Improving a nanobody design against a bacterial HNH domain-containing protein

The target, a bacterial HNH domain-containing protein: MIPKVKRIRLKGVALKKLCEAVYDRDSGLCVNCSRFVEPGVKPHHEPLKSQGGQDRLEDMAMLCNDCHYLRHNAAEGVVIGQKVKAYLSTKYDHQE

The starting nanobody, numbered sequentially along the chain like the target: QVQLQESGGGLEQAGDSLRLSCAASGLTFSGSGMGWFRQAPGKEREFVAYILLDDGVTYYTNSVKGRFTISRDNAKNTVYLQMNSLKPEDTAVYYCARRAWYYLGGRLRLEHYWGQGTQVTVSS

All structures and effects on binding described here are computed by a model, not measured.

Problem 1. What happens when the starting nanobody takes S32I in CDR1 and Y50F in CDR2?

Solution. The mutant is far less likely to bind, by the model. Originally, S32 and Y50 both hydrogen-bond to target E38, and Y50 also rests against target F36, E38 and P39. The mutant cannot be placed reliably, but removing both hydroxyls plausibly leaves the target's carboxylate short of partners. The starting design remains the running best.

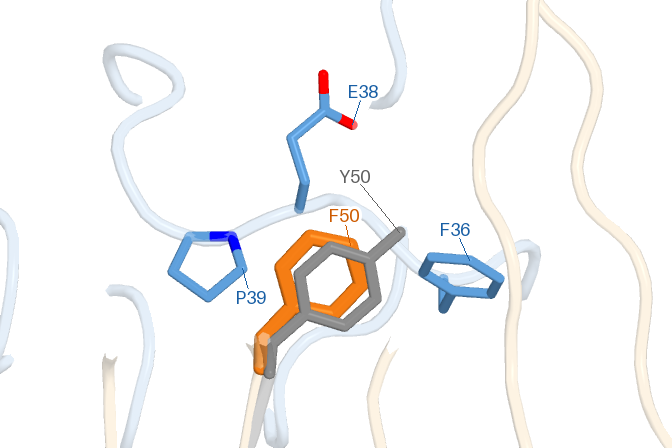
Y50F beside target F36, E38 and P39, with the old side chain gray, the new one orange and the target's residues blue. Each close-up shows one of several predicted models, with close polar atoms joined by dashes; the description keeps to bonds found in a majority of the models.

Problem 2. How does the starting design fare with S32K and the CDR2 change Y59T?

Solution. It is predicted to bind much more weakly, and both changes are dropped. Lysine replaces a serine that bonds to target E38, while threonine removes a ring that lies against target P39. No dependable structure emerges, so either could be responsible. Offering a positive charge to the glutamate is not enough here.

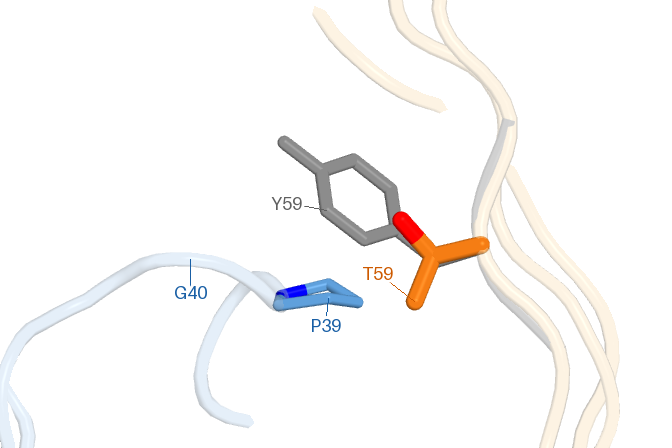
Y59T laid onto the earlier design's pose, with target P39 and G40.

Problem 3. What do L110E and H112Q, both in CDR3, do to the complex?

Solution. They are predicted to stabilize it, and this mutant becomes the running best. L110 has no consistent partner, whereas E110 grazes target R35 and N65, where a polar, acidic side chain may be more at home. Q112 does what histidine did, lying against target R35 and F36 and hydrogen-bonding to the latter's backbone.

Elsewhere, binder L52 meets target E38, binder N62 adds a backbone hydrogen bond to target D24, and binder K65 forms a salt bridge with target E20. Binder W114 loses touch with target L29. Neither change can be credited alone.

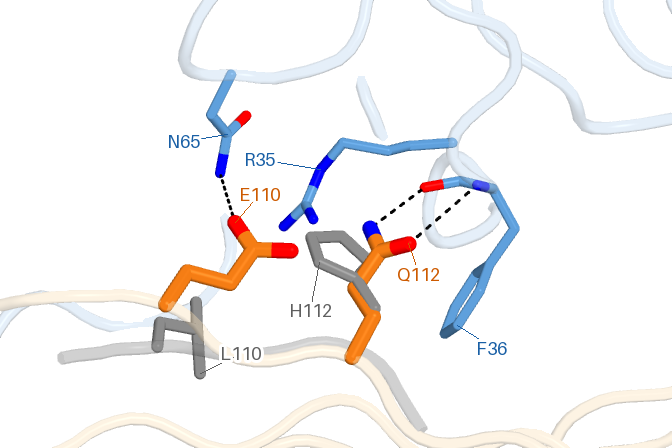
H112Q and L110E with target R35, F36 and N65, the old binder laid onto the new pose.

Problem 4. With E110 and Q112 carried forward, what is the effect of Y59L and E110A?

Solution. The pair is expected to hurt badly and is discarded. In the running best, Y59 covers target P39 and G40, and E110 lightly brushes target R35 and N65. The mutant's position is uncertain. Leucine is hydrophobic but lacks the flat face that aromatic rings offer proline, which may matter, as may the lost charge.

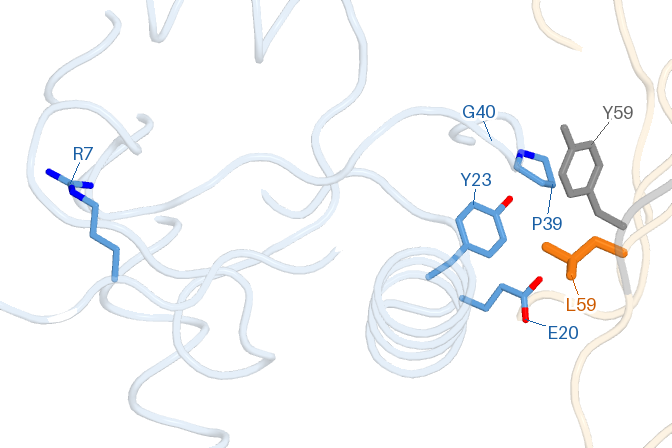
Y59L among target R7, E20, Y23, P39 and G40.

Problem 5. How does the running best respond to D54L and Y59K in CDR2?

Solution. Predicted binding is much weaker, so neither is kept. D54 has no regular contact with the target, which puts more suspicion on the loss of Y59 from target P39 and G40. A flexible, charged lysine seems a poor substitute for the ring, though there is no trustworthy pose to confirm it.

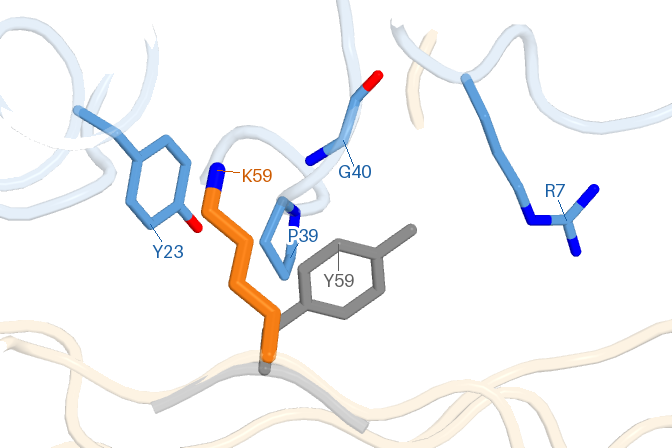
Y59K superimposed on the earlier design's pose, with target R7, Y23, P39 and G40.

Problem 6. What if Y59L is paired with R98Y in CDR3?

Solution. This mutant is also far less likely to bind, by the model, and is set aside. R98 only skims target F36, while Y59 sits against target P39 and G40. The new contacts cannot be established, but leucine at 59 now accompanies a large loss alongside two different changes, which suggests that the ring matters.

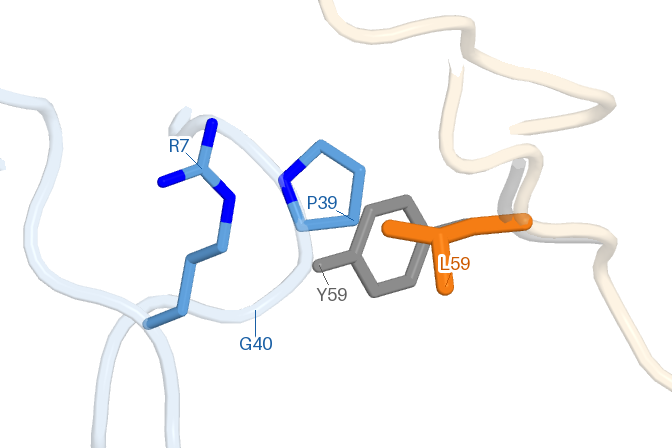
Y59L laid onto the earlier design's pose, near target R7, P39 and G40.

Problem 7. What follows from R98L and Y113W in CDR3?

Solution. They are predicted to impair binding, and the running best stands. L98 gives up arginine's faint contact with target F36, and neither aromatic residue at 113 steadily engages the target. The effect may be indirect: binder Y50 loses its hydrogen bond to target E38, and binder N62 its backbone hydrogen bond to target D24.

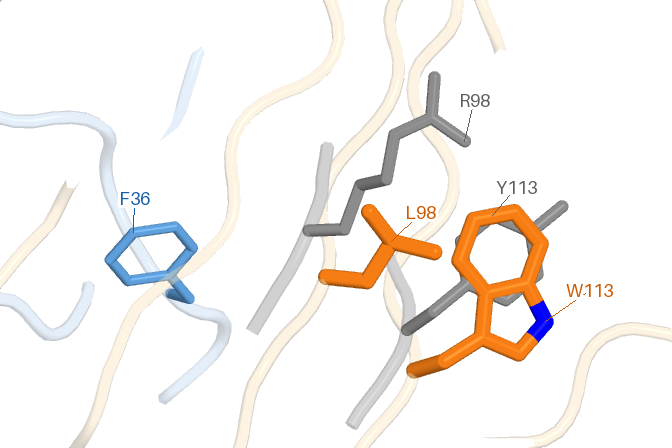
R98L and Y113W with target F36.

Problem 8. How do D54N and Y59H compare with the running best?

Solution. They are predicted to destabilize the complex greatly and are not retained. D54 has no lasting target contact to lose, and the model finds no convincing placement for the mutant. Histidine is aromatic, but its smaller, more polar ring may cover target P39 and G40 less well than tyrosine does.

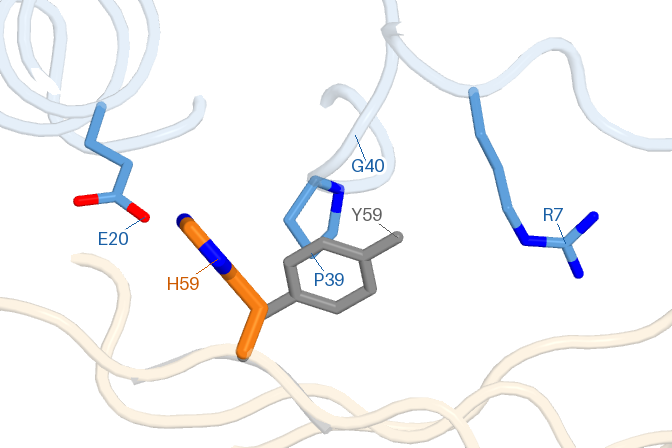
Y59H overlaid on the earlier design's pose, with target R7, E20, P39 and G40.

Problem 9. What is the result of Y50Q together with Y103F in CDR3?

Solution. The mutant is predicted to bind far more weakly and is dropped. Y103 makes no persistent contact, but Y50 spans target F36, E38 and P39 and hydrogen-bonds to the glutamate. Glutamine can donate a hydrogen bond yet probably cannot fill the ring's space. Without a reliable structure, that remains an inference.

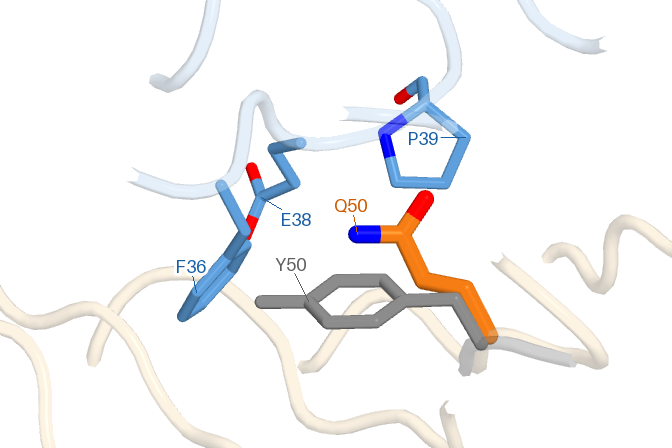
Y50Q laid onto the earlier design's pose, with target F36, E38 and P39.

Problem 10. What do two histidines, S32H in CDR1 and L52H in CDR2, bring?

Solution. They are expected to hurt, leaving the running best unchanged. H32 loses serine's hydrogen bond to target E38, while H52 forms one in place of leucine's packing against that residue. Binder Y59 also parts from target G40, and binder K65 from target E20. The relocated bond apparently does not offset these losses.

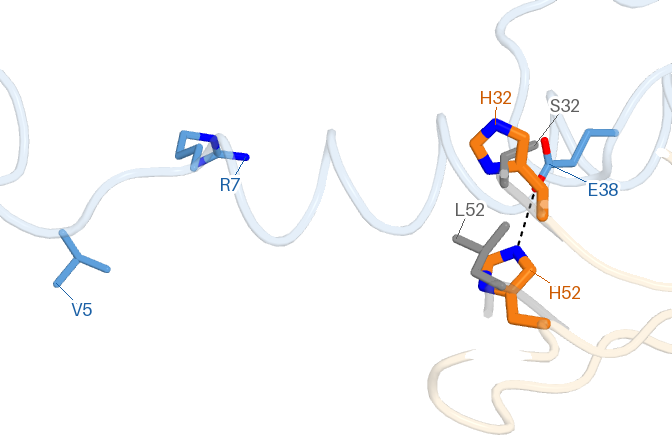
L52H and S32H with target V5, R7 and E38.

Problem 11. How does the model judge Y59A with Q112D?

Solution. It finds the mutant much less likely to bind, and neither change stays. Alanine removes the ring over target P39 and G40. Aspartate might seem suited to target R35, but it is shorter than glutamine and cannot donate a hydrogen bond to the backbone of target F36. With no clear pose, the two effects cannot be separated.

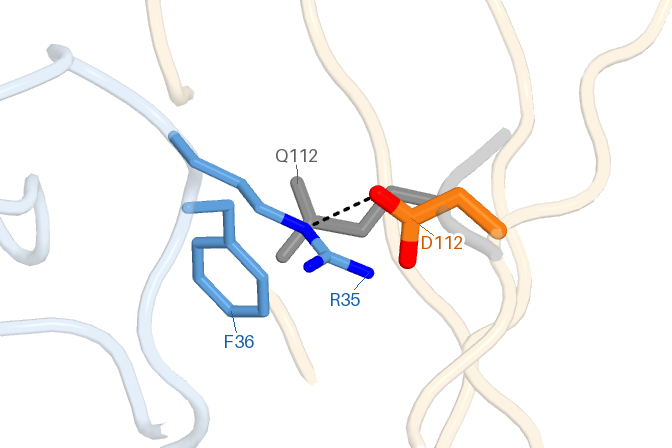
Q112D beside target R35 and F36.

Problem 12. What happens with S32D and Y59F?

Solution. The mutant is predicted to bind more tightly and becomes the running best. F59 still rests on target P39, though no longer on G40, suggesting that the six-membered ring matters more than tyrosine's hydroxyl. D32 trades a hydrogen bond to target E38 for a like charge close to it, and binder K65 loses its salt bridge with target E20. These contacts do not explain the gain.

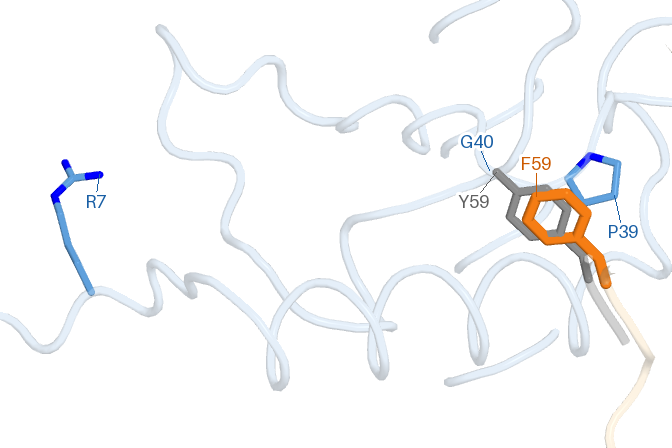
Y59F with target R7, P39 and G40.

Problem 13. With D32 and F59 in place, what do Y50S and the CDR3 change R99K do?

Solution. They are predicted to impair binding severely and are discarded. K99 preserves arginine's contacts with target F36 and E38, including a salt bridge to the latter, and binder R109 gains a salt bridge with target D66. S50, however, merely grazes target P39, losing tyrosine's packing and its hydrogen bond to target E38. That is the likelier cause.

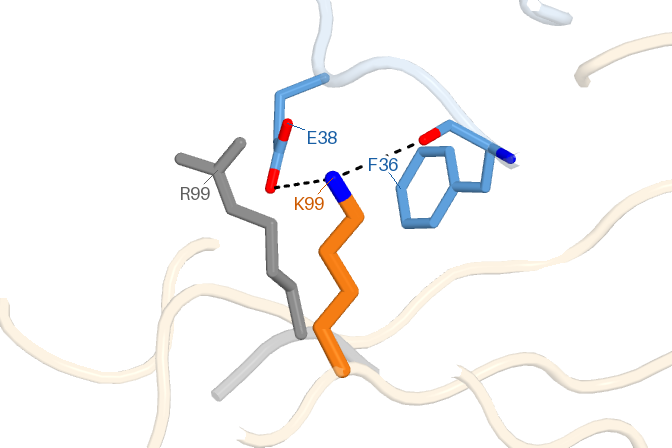
R99K beside target F36 and E38.

Problem 14. How does the running best fare with F59I and R98L?

Solution. The changes are expected to hurt greatly, so it stays as it is. They remove the ring on target P39 and arginine's marginal contact with target F36, and the mutant has no well-defined pose. Isoleucine, like leucine, may be unable to stand in for the ring, although R98L also appears in an earlier weakened mutant.

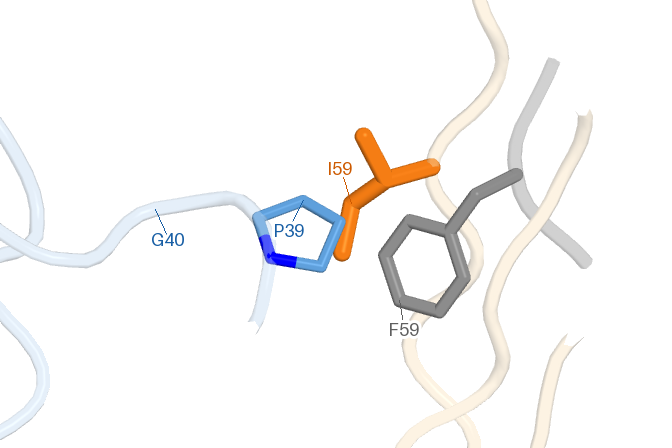
F59I with target P39 and G40.

Problem 15. What is the effect of D32S combined with Q112M?

Solution. The complex is predicted to be strongly destabilized, and the pair is dropped. Restoring serine removes a like charge near target E38, which looks harmless. Methionine, though, lacks the amide with which Q112 can bond to the backbone of target F36 while lying along target R35. That loss is a plausible cause, but the mutant cannot be positioned with confidence.

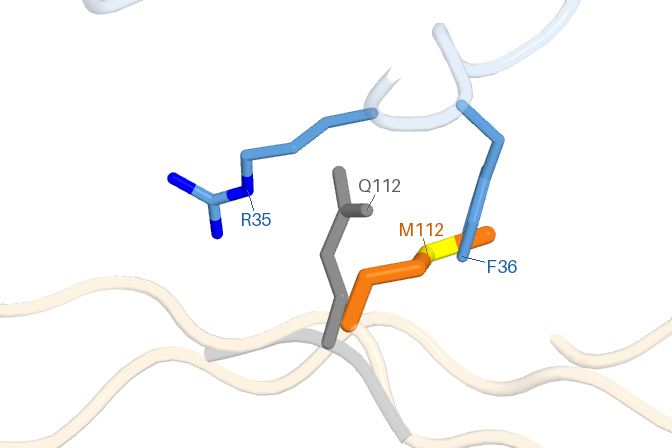
Q112M superimposed on the earlier design's pose, with target R35 and F36.

Problem 16. What comes of Y50F with R107W in CDR3?

Solution. The mutant is predicted to bind more weakly and is not kept. F50 still fits against target F36, E38 and P39 but cannot hydrogen-bond to the glutamate. W107 loses arginine's contact with target Y69 and finds no steady replacement. Each change removes an interaction, so both may contribute.

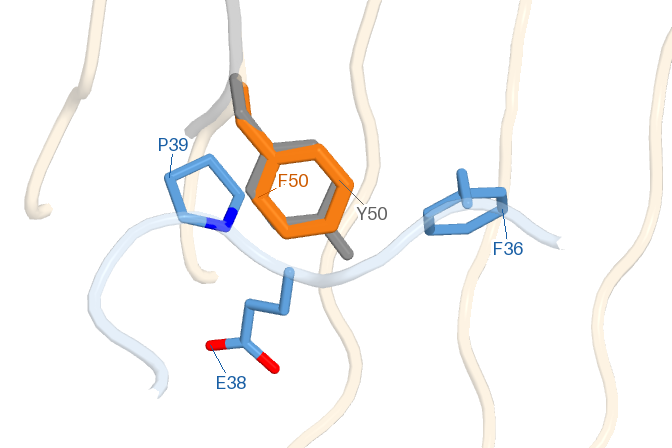
Y50F with target F36, E38 and P39.

Problem 17. What do G33N in CDR1 and R99S in CDR3 do?

Solution. They are predicted to improve binding, and the mutant becomes the running best. Where G33 has no stable contact, N33 lies against target E38 and hydrogen-bonds to it. S99 still touches target F36 and E38, replacing arginine's salt bridge with a hydrogen bond.

Binder W101 also gains packing and a hydrogen bond with target E38, and binder R109 forms a salt bridge with target D66. The smaller residue at 99 may make room for other groups around the glutamate, but neither change is tested alone.

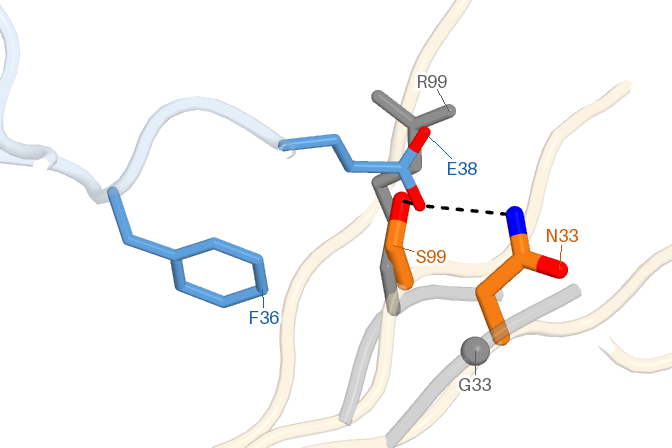
R99S and G33N beside target F36 and E38.

This last mutant is the overall best and is predicted to bind far more tightly than the start. It carries S32D, G33N, Y59F, R99S, L110E and H112Q.

Its sequence: QVQLQESGGGLEQAGDSLRLSCAASGLTFSGDNMGWFRQAPGKEREFVAYILLDDGVTFYTNSVKGRFTISRDNAKNTVYLQMNSLKPEDTAVYYCARSAWYYLGGRLREEQYWGQGTQVTVSS

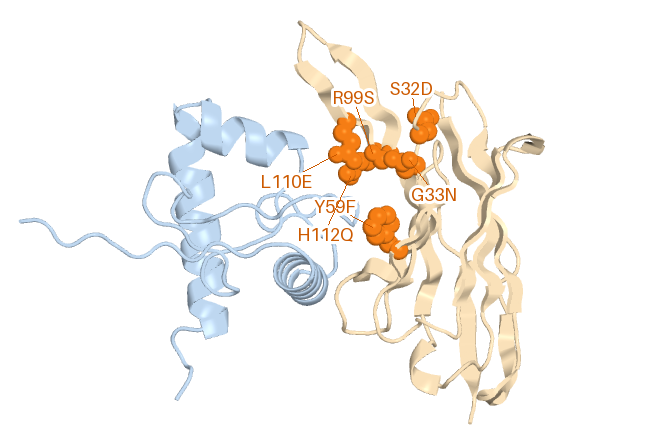
The whole final complex, with the target pale blue, the binder pale orange and side chains that differ from the start as orange spheres.

The predictions favor a binder that covers the target's loop residues R35, F36, E38, P39 and G40. Around target E38, they favor neutral hydrogen-bond donors, supplied by binder N33, Y50, S99 and W101, and a salt bridge there appears unnecessary. Binder position 50 seems to need tyrosine for both ring and hydroxyl. Position 59 favors phenylalanine or tyrosine over target P39, and position 112 a side chain such as glutamine that can bond to the backbone of target F36.

The binder's framework also carries the modelled interface, although no mutant tests it. Its F37 and W114, with A97 of CDR3, form a hydrophobic surface against target F36, and its F47 meets target Y23 and P39. Binder E44 and N62 hydrogen-bond to target S27 and D24, respectively. In CDR3, R107 and R109 pair with target D66.

The predictions argue against small, aliphatic, charged or histidine side chains at binder position 59, against replacing Y50 or R98, and against aspartate or methionine at 112. Because every mutant combines two changes, these preferences are inferences, best supported at positions 50 and 59, where the pattern recurs.